# Substitutions in an antibody Fv designed against 8-oxo-dGTP diphosphatase

The target was 8-oxo-dGTP diphosphatase from Moraxellaceae, an enzyme that hydrolyzes an oxidized nucleotide.

Target sequence: MSVISVVAAVIKHDDKYLCAQRKRSKFEYLSYKFEFPGGKVESNETHEQALHREILEELDAHIEIVSILKKIEHQYPDFKVHITFYRCSIYEKESIKKVEHNNLSWLTKQELHELDWAEADIPIIRLL

Starting Fv: VH: QVQLQESGPGLVKPSQTLSLTCSFSGFLFNSLSQGIGWIRQPSGKGLEWLAYIKVNDEKHYNPSLKSRLTISKDTSKNQVSLKITSVTAADTAVYFCARLDTNIIDYWGQGTLVTVSS VL: DIQMTQSTSSLSASVGDRVTITCRASQRVSYLPAWYQQKPGKAVKLLIYYIRYLFSGVPSRFSGSGSGTDYTLTISSLQQEDFATYFCQQGLGNTITFGQGTKLEIK

Predicted starting complex, target first:
């Protein structure tokens, strides 16, 4: 069973958080689930470099990576994931483009609890 | 406006320790993406990265020079310092302070010349 | 560890020319390459980061491209103020290396 190293951006602007809905996945437990945007760390990248790359690819946006929020280890049925969640900000909220996700939403802390989150992301909601 | 000001000794004798200080202003050094570091350039030659330090005190050094380099910061003074031990004529160069955003250098100081000579 | 090679050390061109400067990495360096401009007596400036993005205040005649190991800086219509030395840079992981530089001279 493989272990995947992942980075994710908790992007905050005006007391709202950017939430990204995944497209259809071959893993039903991830299909159309909400997540904080991010992706796999590639060889020789630092975690911050991987995060900037994923945000550029997925959102066509430039973020400020402020600090580590939390490291999560989660076991899905088909793989284990190690996710580092970063607190991030963005100067130009309007620069964000939906490139790879089904939907993007800016939600308040209270509204986050209403979404159907990927299981690994759920612990982050409680910390916000 | 972003400012990076190098200060150094001008002249250093061989085998001594070269000490450089970068004083910075016009921005807050408070984000994990940020670094401050040093690049040098011998006369008529290319650029050589030496070291950088991050807000969380994480330090990275050019592997070929690591045994001779020490980088440090004093956040209360907005300063970053570099020491190079056991200098030789090969260390004669212009030394630049640099601000980094995840290994991209977005602002450079004007540089300060250091000559290693007897 | 990762070498950046600018095989052309000097290049002559006229105002108005399209100029291309190349840089080759010894291995793949992802999206990270950047380009810098150095003029005597002036601060070094960032031009292009992440292969193709213009830094703030950089004129639109500058552009970057590349993938894998091969990267280029292009000046679409050379201006008098563009005569300078240009360096490529990679920063994958925790290390930074520069190309040797390409000096762009007036013809």
């Amino acid at each position: 069973m493989s272990v995947i190293s992942v980075v994710a951006a908790v992007i905050k602007h005006d007391d709202k958080y950017l939430c990204a809905q995944r497209k259809r996945s071959k893993f039903e437990y991830l299909s159309y689930k909400f997540e904080f945007p991010g992706g796999k760390v590639e060889s020789n990248e630092t975690h911050e470099q991987a995060l900037h790359r994923e945000i550029l690819e997925e959102l066509d946006a430039h973020i400020e990576i402020v600090s580590i929020l939390k490291k999560i280890e989660h076991q899905y049925p088909d793989f284990k994931v190690h996710i580092t969640f970063y607190r991030c900000s963005i100067y130009e909220k309007e620069s964000i483009k939906k490139v790879e996700h089904n939907n993007l939403s800016w939600l308040t802390k209270q509204e986050l609890h209403e979404l159907d989150w990927a299981e690994a992301d759920i612990p982050i909601i409680r910390l916000l | 406006q972003v400012q990076l000001q190098e200060s150094g000794p001008g002249l250093v004798k061989p085998s001594q320790t070269l000490s450089l200080t970068c004083s910075f202003s016009g921005f807050l050094f408070n984000s994990l993406s940020q670094g401050i570091g040093w690049i040098r350039q011998p006369s008529g030659k290319g650029l050589e990265w030496l070291a950088y330090i991050k807000v969380n005190d994480e330090k990275h050094y050019n592997p070929s020079l690591k045994s001779r380099l020490t980088i440090s910061k004093d956040t209360s003074k907005n300063q970053v310092s570099l020491k190079i031990t056991s200098v030789t004529a090969a260390d004669t160069a212009v030394y630049f302070c640099a601000r980094l955003d995840t290994n991209i250098i977005d602002y450079w100081g004007q540089g300060t010349l250091v000559t290693v000579s007897s | 560890d990762i070498q950046m090679t600018q095989s052309t050390s000097s290049l002559s061109a006229s105002v108005g020319d399209r100029v291309t400067i190349t840089c080759r990495a010894s291995q793949r360096v992802s999206y990270l390459p950047a380009w810098y401009q150095q003029k005597p007596g002036k601060a070094v400036k960032l031009l292009i980061y992440y292969i193709r993005y213009l830094f703030s205040g950089v004129p639109s005649r500058f552009s970057g491209s590349g993938s894998g190991t091969d990267y280029t800086l292009t000046i679409s219509s050379l201006q008098q103020e563009d005569f300078a030395t240009y360096f490529c840079q990679q920063g994958l992981g925790n290390t930074i290396t520069f190309g040797q530089g390409t000096k762009l001279e007036i013809k």

The site comprised a helix face (E48, Q49, H52, R53, L56), its flanking loops (N44 to T46, D60, H62, I63) and neighboring strands (E64 to I68, Y86). Antibody residues are marked VH or VL, and each chain is numbered sequentially. All structures and outcomes were computed, and none was confirmed by experiment. Each round was compared with the reference, the best design up to that point.

## Round 1: VL G93Q

VL G93Q, in CDR-L3, scored far below the starting design. The glycine backbone had hydrogen-bonded to target Q49 and to the backbone of target N44. The variant could not be placed reliably, so the cause is uncertain, but such a close approach probably left little room for a side chain.

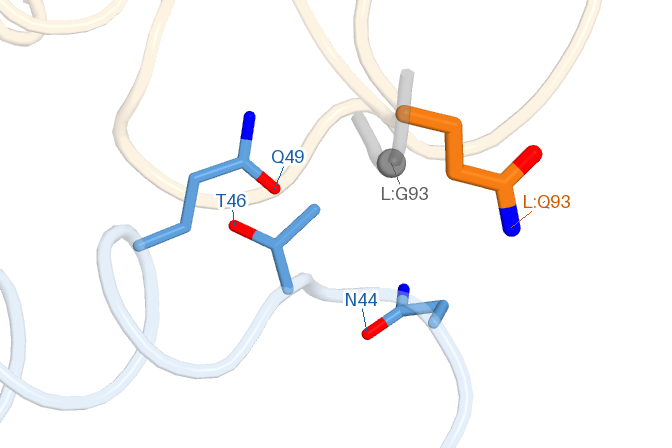
VL G93Q near target N44, T46 and Q49, with the old side chain in gray, the new one in orange and target residues in blue. Only one of the repeated predictions is pictured each time, with dashes for its possible hydrogen bonds; a bond that most other predictions lack is treated as absent in the text.

## Round 2: VH L32G/S33T

The CDR-H1 pair VH L32G/S33T was strongly disfavored by the calculation. Both original residues had formed backbone hydrogen bonds with the target strand, and the leucine had rested against target V66, S67 and Y86. No dependable binding geometry emerged for the variant. Glycine removes packing surface and adds flexibility, while threonine adds a branch near the backbone, so either could have disturbed this pairing.

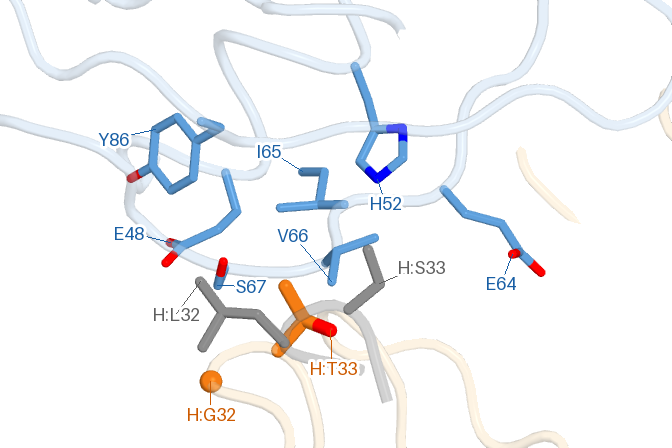
VH L32G/S33T with target E48, H52, E64 to S67 and Y86.

## Round 3: VL L92N

VL L92N, in CDR-L3, was inferior by the score. Leucine had lain against target N44 and E45, whereas asparagine hydrogen-bonded to the N44 backbone. CDR-L2 gained contacts with target H52 and D60, but CDR-L1 lost some with target Q49 and R53. The new interactions apparently did not repay those lost.

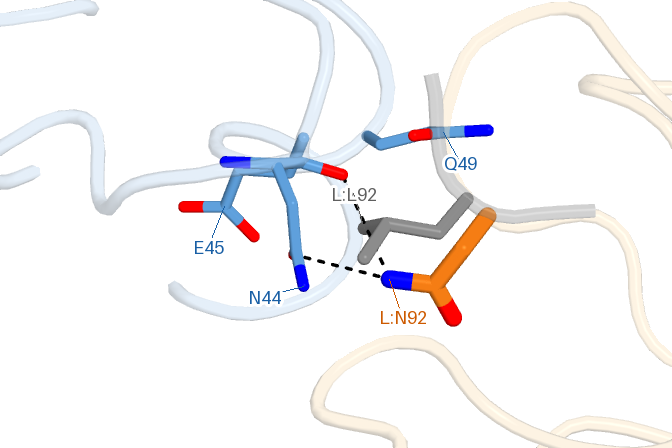
VL L92N beside target N44, E45 and Q49.

## Round 4: VL Y31D

With VL Y31D in CDR-L1, the Fv was expected to be a weaker binder. Tyrosine had covered target Q49, H52 and R53 and hydrogen-bonded to the Q49 backbone. Aspartate kept none of this and brought its negative charge near target E57. Lost packing and repulsion plausibly both contributed.

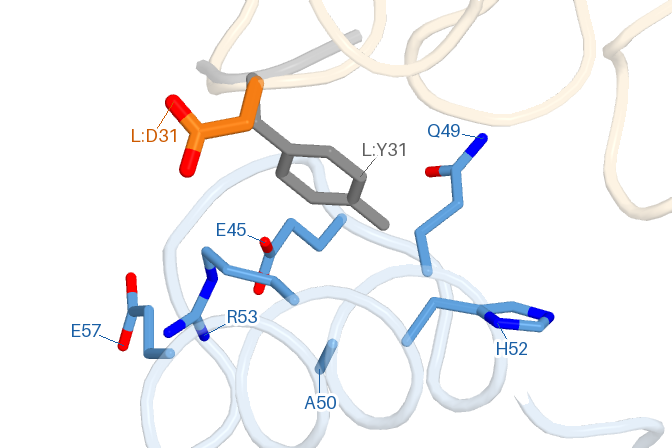
VL Y31D with target residues including Q49, H52, R53 and E57.

## Round 5: VH S31T/Q34V

VH S31T/Q34V, in CDR-H1, scored above the starting design and became the reference. Threonine stayed against target E64 but gave up serine's hydrogen bonds to E64 and the I65 backbone. The glutamine had only grazed target E64, and valine made no persistent contact. VH L32 also lost its backbone bond to target I65. These contacts did not explain the gain, and neither substitution was tested alone.

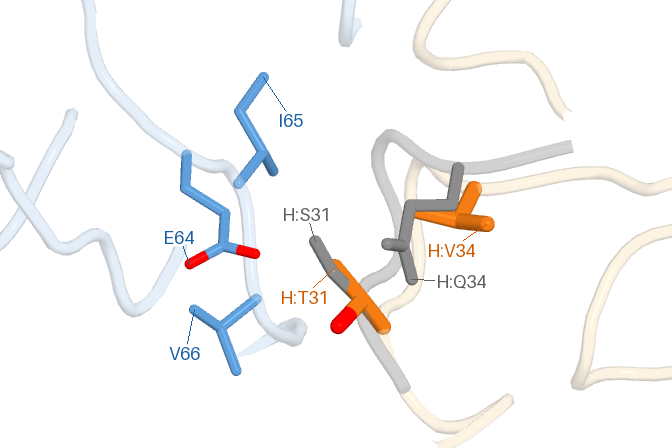
VH S31T/Q34V alongside target E64, I65 and V66.

## Round 6: VH T102N

The calculation favored VH T102N, in CDR-H3, and it was carried forward. Threonine had touched target E48, Q49 and H52, with a hydrogen bond to H52. Asparagine retained only the packing with Q49 and H52. Contacts also shifted in CDR-H1, where VH T31 and VH L32 gained packing with target V66 while losing other contacts, and VH S33 exchanged a hydrogen bond to the target I65 backbone for one to E64. The benefit may therefore have been indirect.

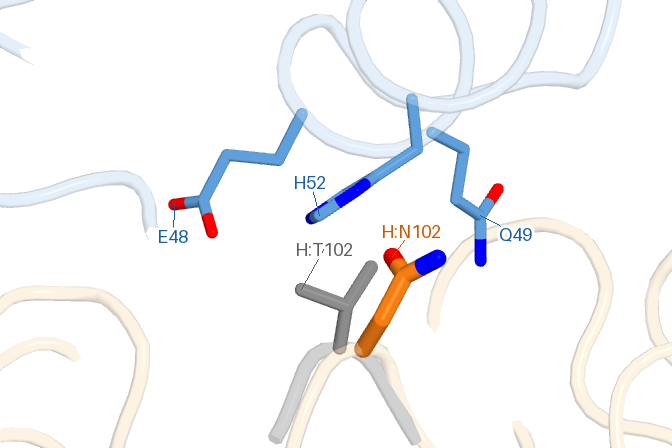
VH T102N facing target E48, Q49 and H52.

## Round 7: VH K54F/D101K

VH K54F/D101K was predicted to be highly deleterious. In CDR-H2, the original lysine had formed a salt bridge with target E48, whereas phenylalanine found no lasting partner. In CDR-H3, aspartate had brushed target H52, and the new lysine merely brushed target E64. The lost salt bridge was a likely cause, although the two substitutions were not separated.

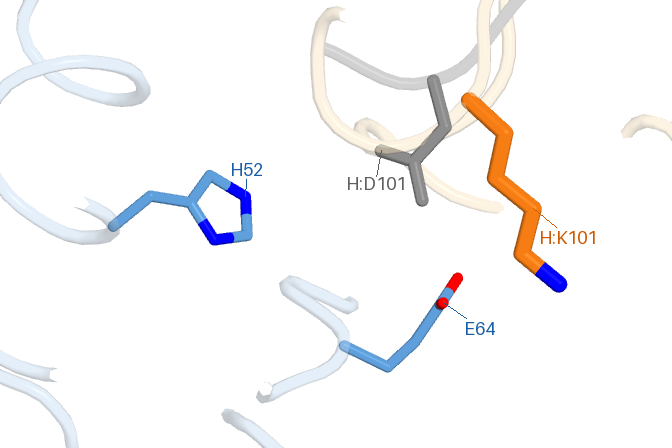
VH D101K near target H52 and E64.

## Round 8: VL Y31F

VL Y31F scored below the reference. Phenylalanine preserved the ring's contacts with target Q49, H52, R53 and L56, but lacked the hydroxyl that had bonded to the Q49 backbone. Together with round 4, this suggested that tyrosine suited the helix by combining a broad surface with a hydrogen-bond donor.

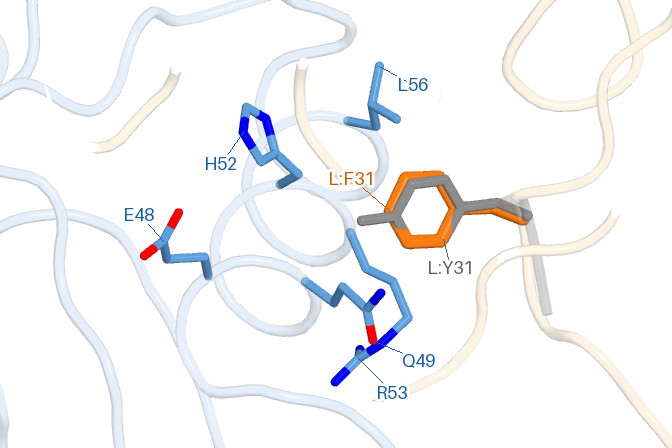
VL Y31F with target E48, Q49, H52, R53 and L56.

## Round 9: VL G91Q

The CDR-L3 variant VL G91Q was expected to be a much weaker binder. The glycine backbone had hydrogen-bonded to target Q49, but with glutamine the modelled complex was too uncertain to interpret. Crowding by the added side chain was one possible explanation.

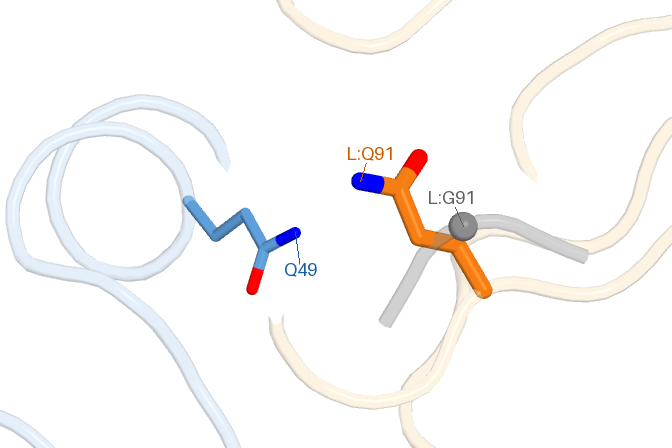
VL G91Q next to target Q49.

## Round 10: VH D101F

VH D101F was superior by the score and became the new reference. Where aspartate had scarcely reached target H52, phenylalanine packed against both H52 and E64. VH T31 regained contact with target E64, and VH S33 traded its E64 hydrogen bond for bonds to target H52 and the I65 backbone. An uncharged ring probably filled the space between helix and strand better than aspartate or the lysine of round 7.

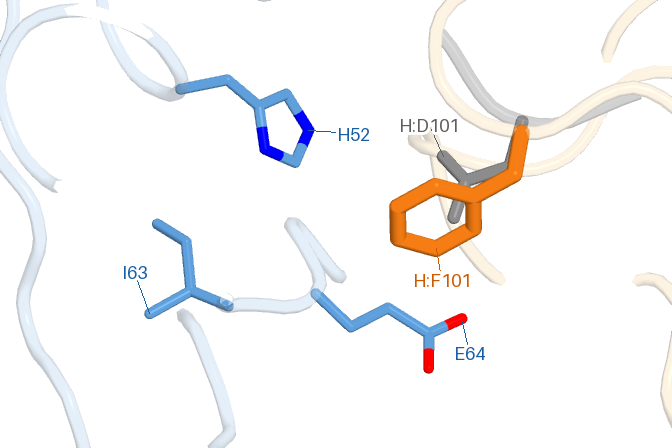
VH D101F among target H52, I63 and E64.

## Round 11: VH L32V

VH L32V fell far below the reference in score. Valine kept the packing with target I65 and the backbone bond to V66, but lost the backbone bond to I65 and the packing with V66, S67 and Y86. Neighboring VH T31 and VH S33 lost contacts with target E64 and H52, respectively. Hydrophobicity alone seemed insufficient without leucine's reach, a reading consistent with round 2.

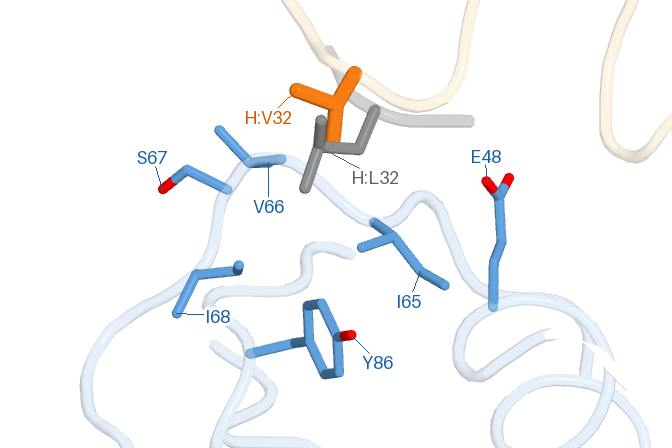
VH L32V with target E48, I65 to I68 and Y86.

## Round 12: VH N103S

In CDR-H3, VH N103S was predicted to be about neutral and was not retained. Asparagine had made marginal contact with target Q49, and serine formed a hydrogen bond to it. Such a bond may gain little when its partners must first give up bonds to water.

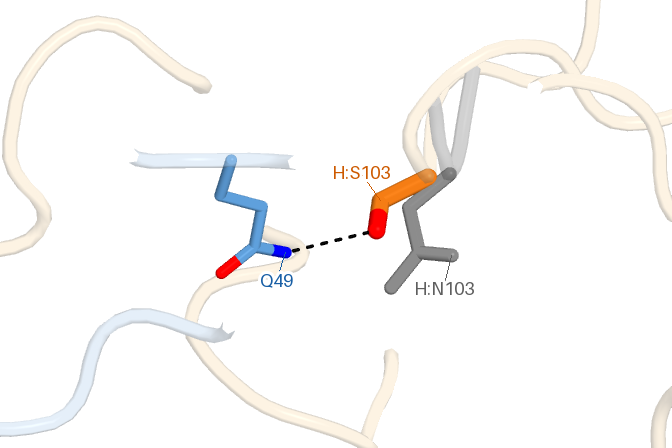
VH N103S beside target Q49.

## Round 13: VL G91L

The calculation strongly disfavored VL G91L. Leucine lost glycine's backbone bond to target Q49 and hardly touched that residue. VL L92 parted from target E45, and VH F101 and VH S33 from target H52, although VH N102 gained hydrogen bonds. With both glutamine and leucine faring poorly, size or backbone geometry seemed to matter more than polarity.

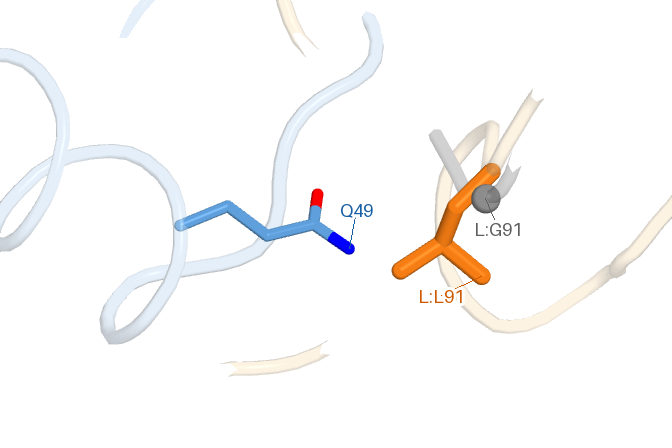
VL G91L near target Q49.

## Round 14: VH K54L/VL Y53R

The combination VH K54L/VL Y53R was inferior by the score. In CDR-L2, arginine kept tyrosine's packing with target H62 and added a hydrogen bond to it and a salt bridge to target D60. Leucine, however, removed the salt bridge to target E48. VL Y49 also lost its hydrogen bond to target H62, and VH F101 its contact with target E64. As in round 7, the result suggested a role for VH K54 without isolating it.

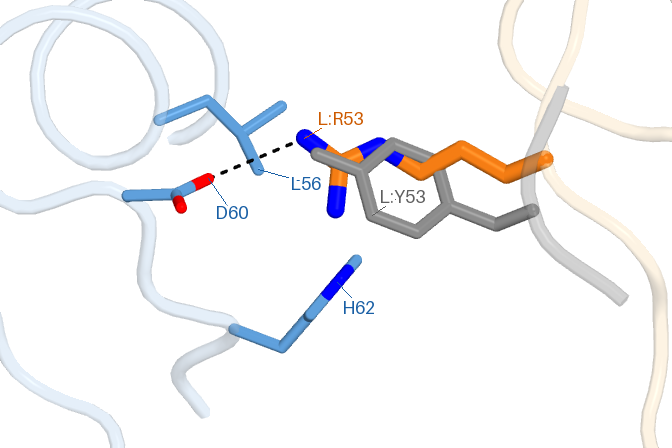
VL Y53R with target L56, D60 and H62.

## The final design

The best design was that of round 10, carrying VH S31T/Q34V/D101F/T102N and an unchanged VL. It scored far above the start, and its interface was predicted with confidence.

Final Fv: VH: QVQLQESGPGLVKPSQTLSLTCSFSGFLFNTLSVGIGWIRQPSGKGLEWLAYIKVNDEKHYNPSLKSRLTISKDTSKNQVSLKITSVTAADTAVYFCARLFNNIIDYWGQGTLVTVSS VL: DIQMTQSTSSLSASVGDRVTITCRASQRVSYLPAWYQQKPGKAVKLLIYYIRYLFSGVPSRFSGSGSGTDYTLTISSLQQEDFATYFCQQGLGNTITFGQGTKLEIK

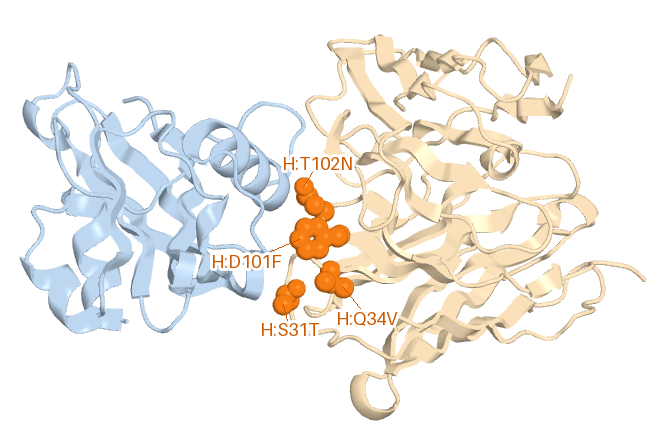
The final complex, with the target in pale blue, the Fv in pale orange and side chains that differ from the start as orange spheres.

## What this target wants from a binder

Along the target strand, the predictions favored backbone pairing by CDR-H1, with leucine at VH 32 reaching target V66, S67 and Y86. Against the helix, they favored phenylalanine at VH 101, spanning target H52 and E64, and tyrosine at VL 31, with its hydroxyl bonded to the target Q49 backbone. Near target N44 and Q49, they favored glycines at VL 91 and VL 93 flanking a leucine at VL 92.

Lysine at VH 54, opposite target E48, appeared worth keeping, although it was replaced only in paired substitutions. VH N102 and the pair VH T31/V34 were also favored, for less clear reasons.

The calculation disfavored bulky replacements for the CDR-L3 glycines, a shorter side chain at VH 32, and aspartate or phenylalanine at VL 31. A new hydrogen bond or salt bridge did not guarantee a better prediction, especially when existing contacts were lost with it.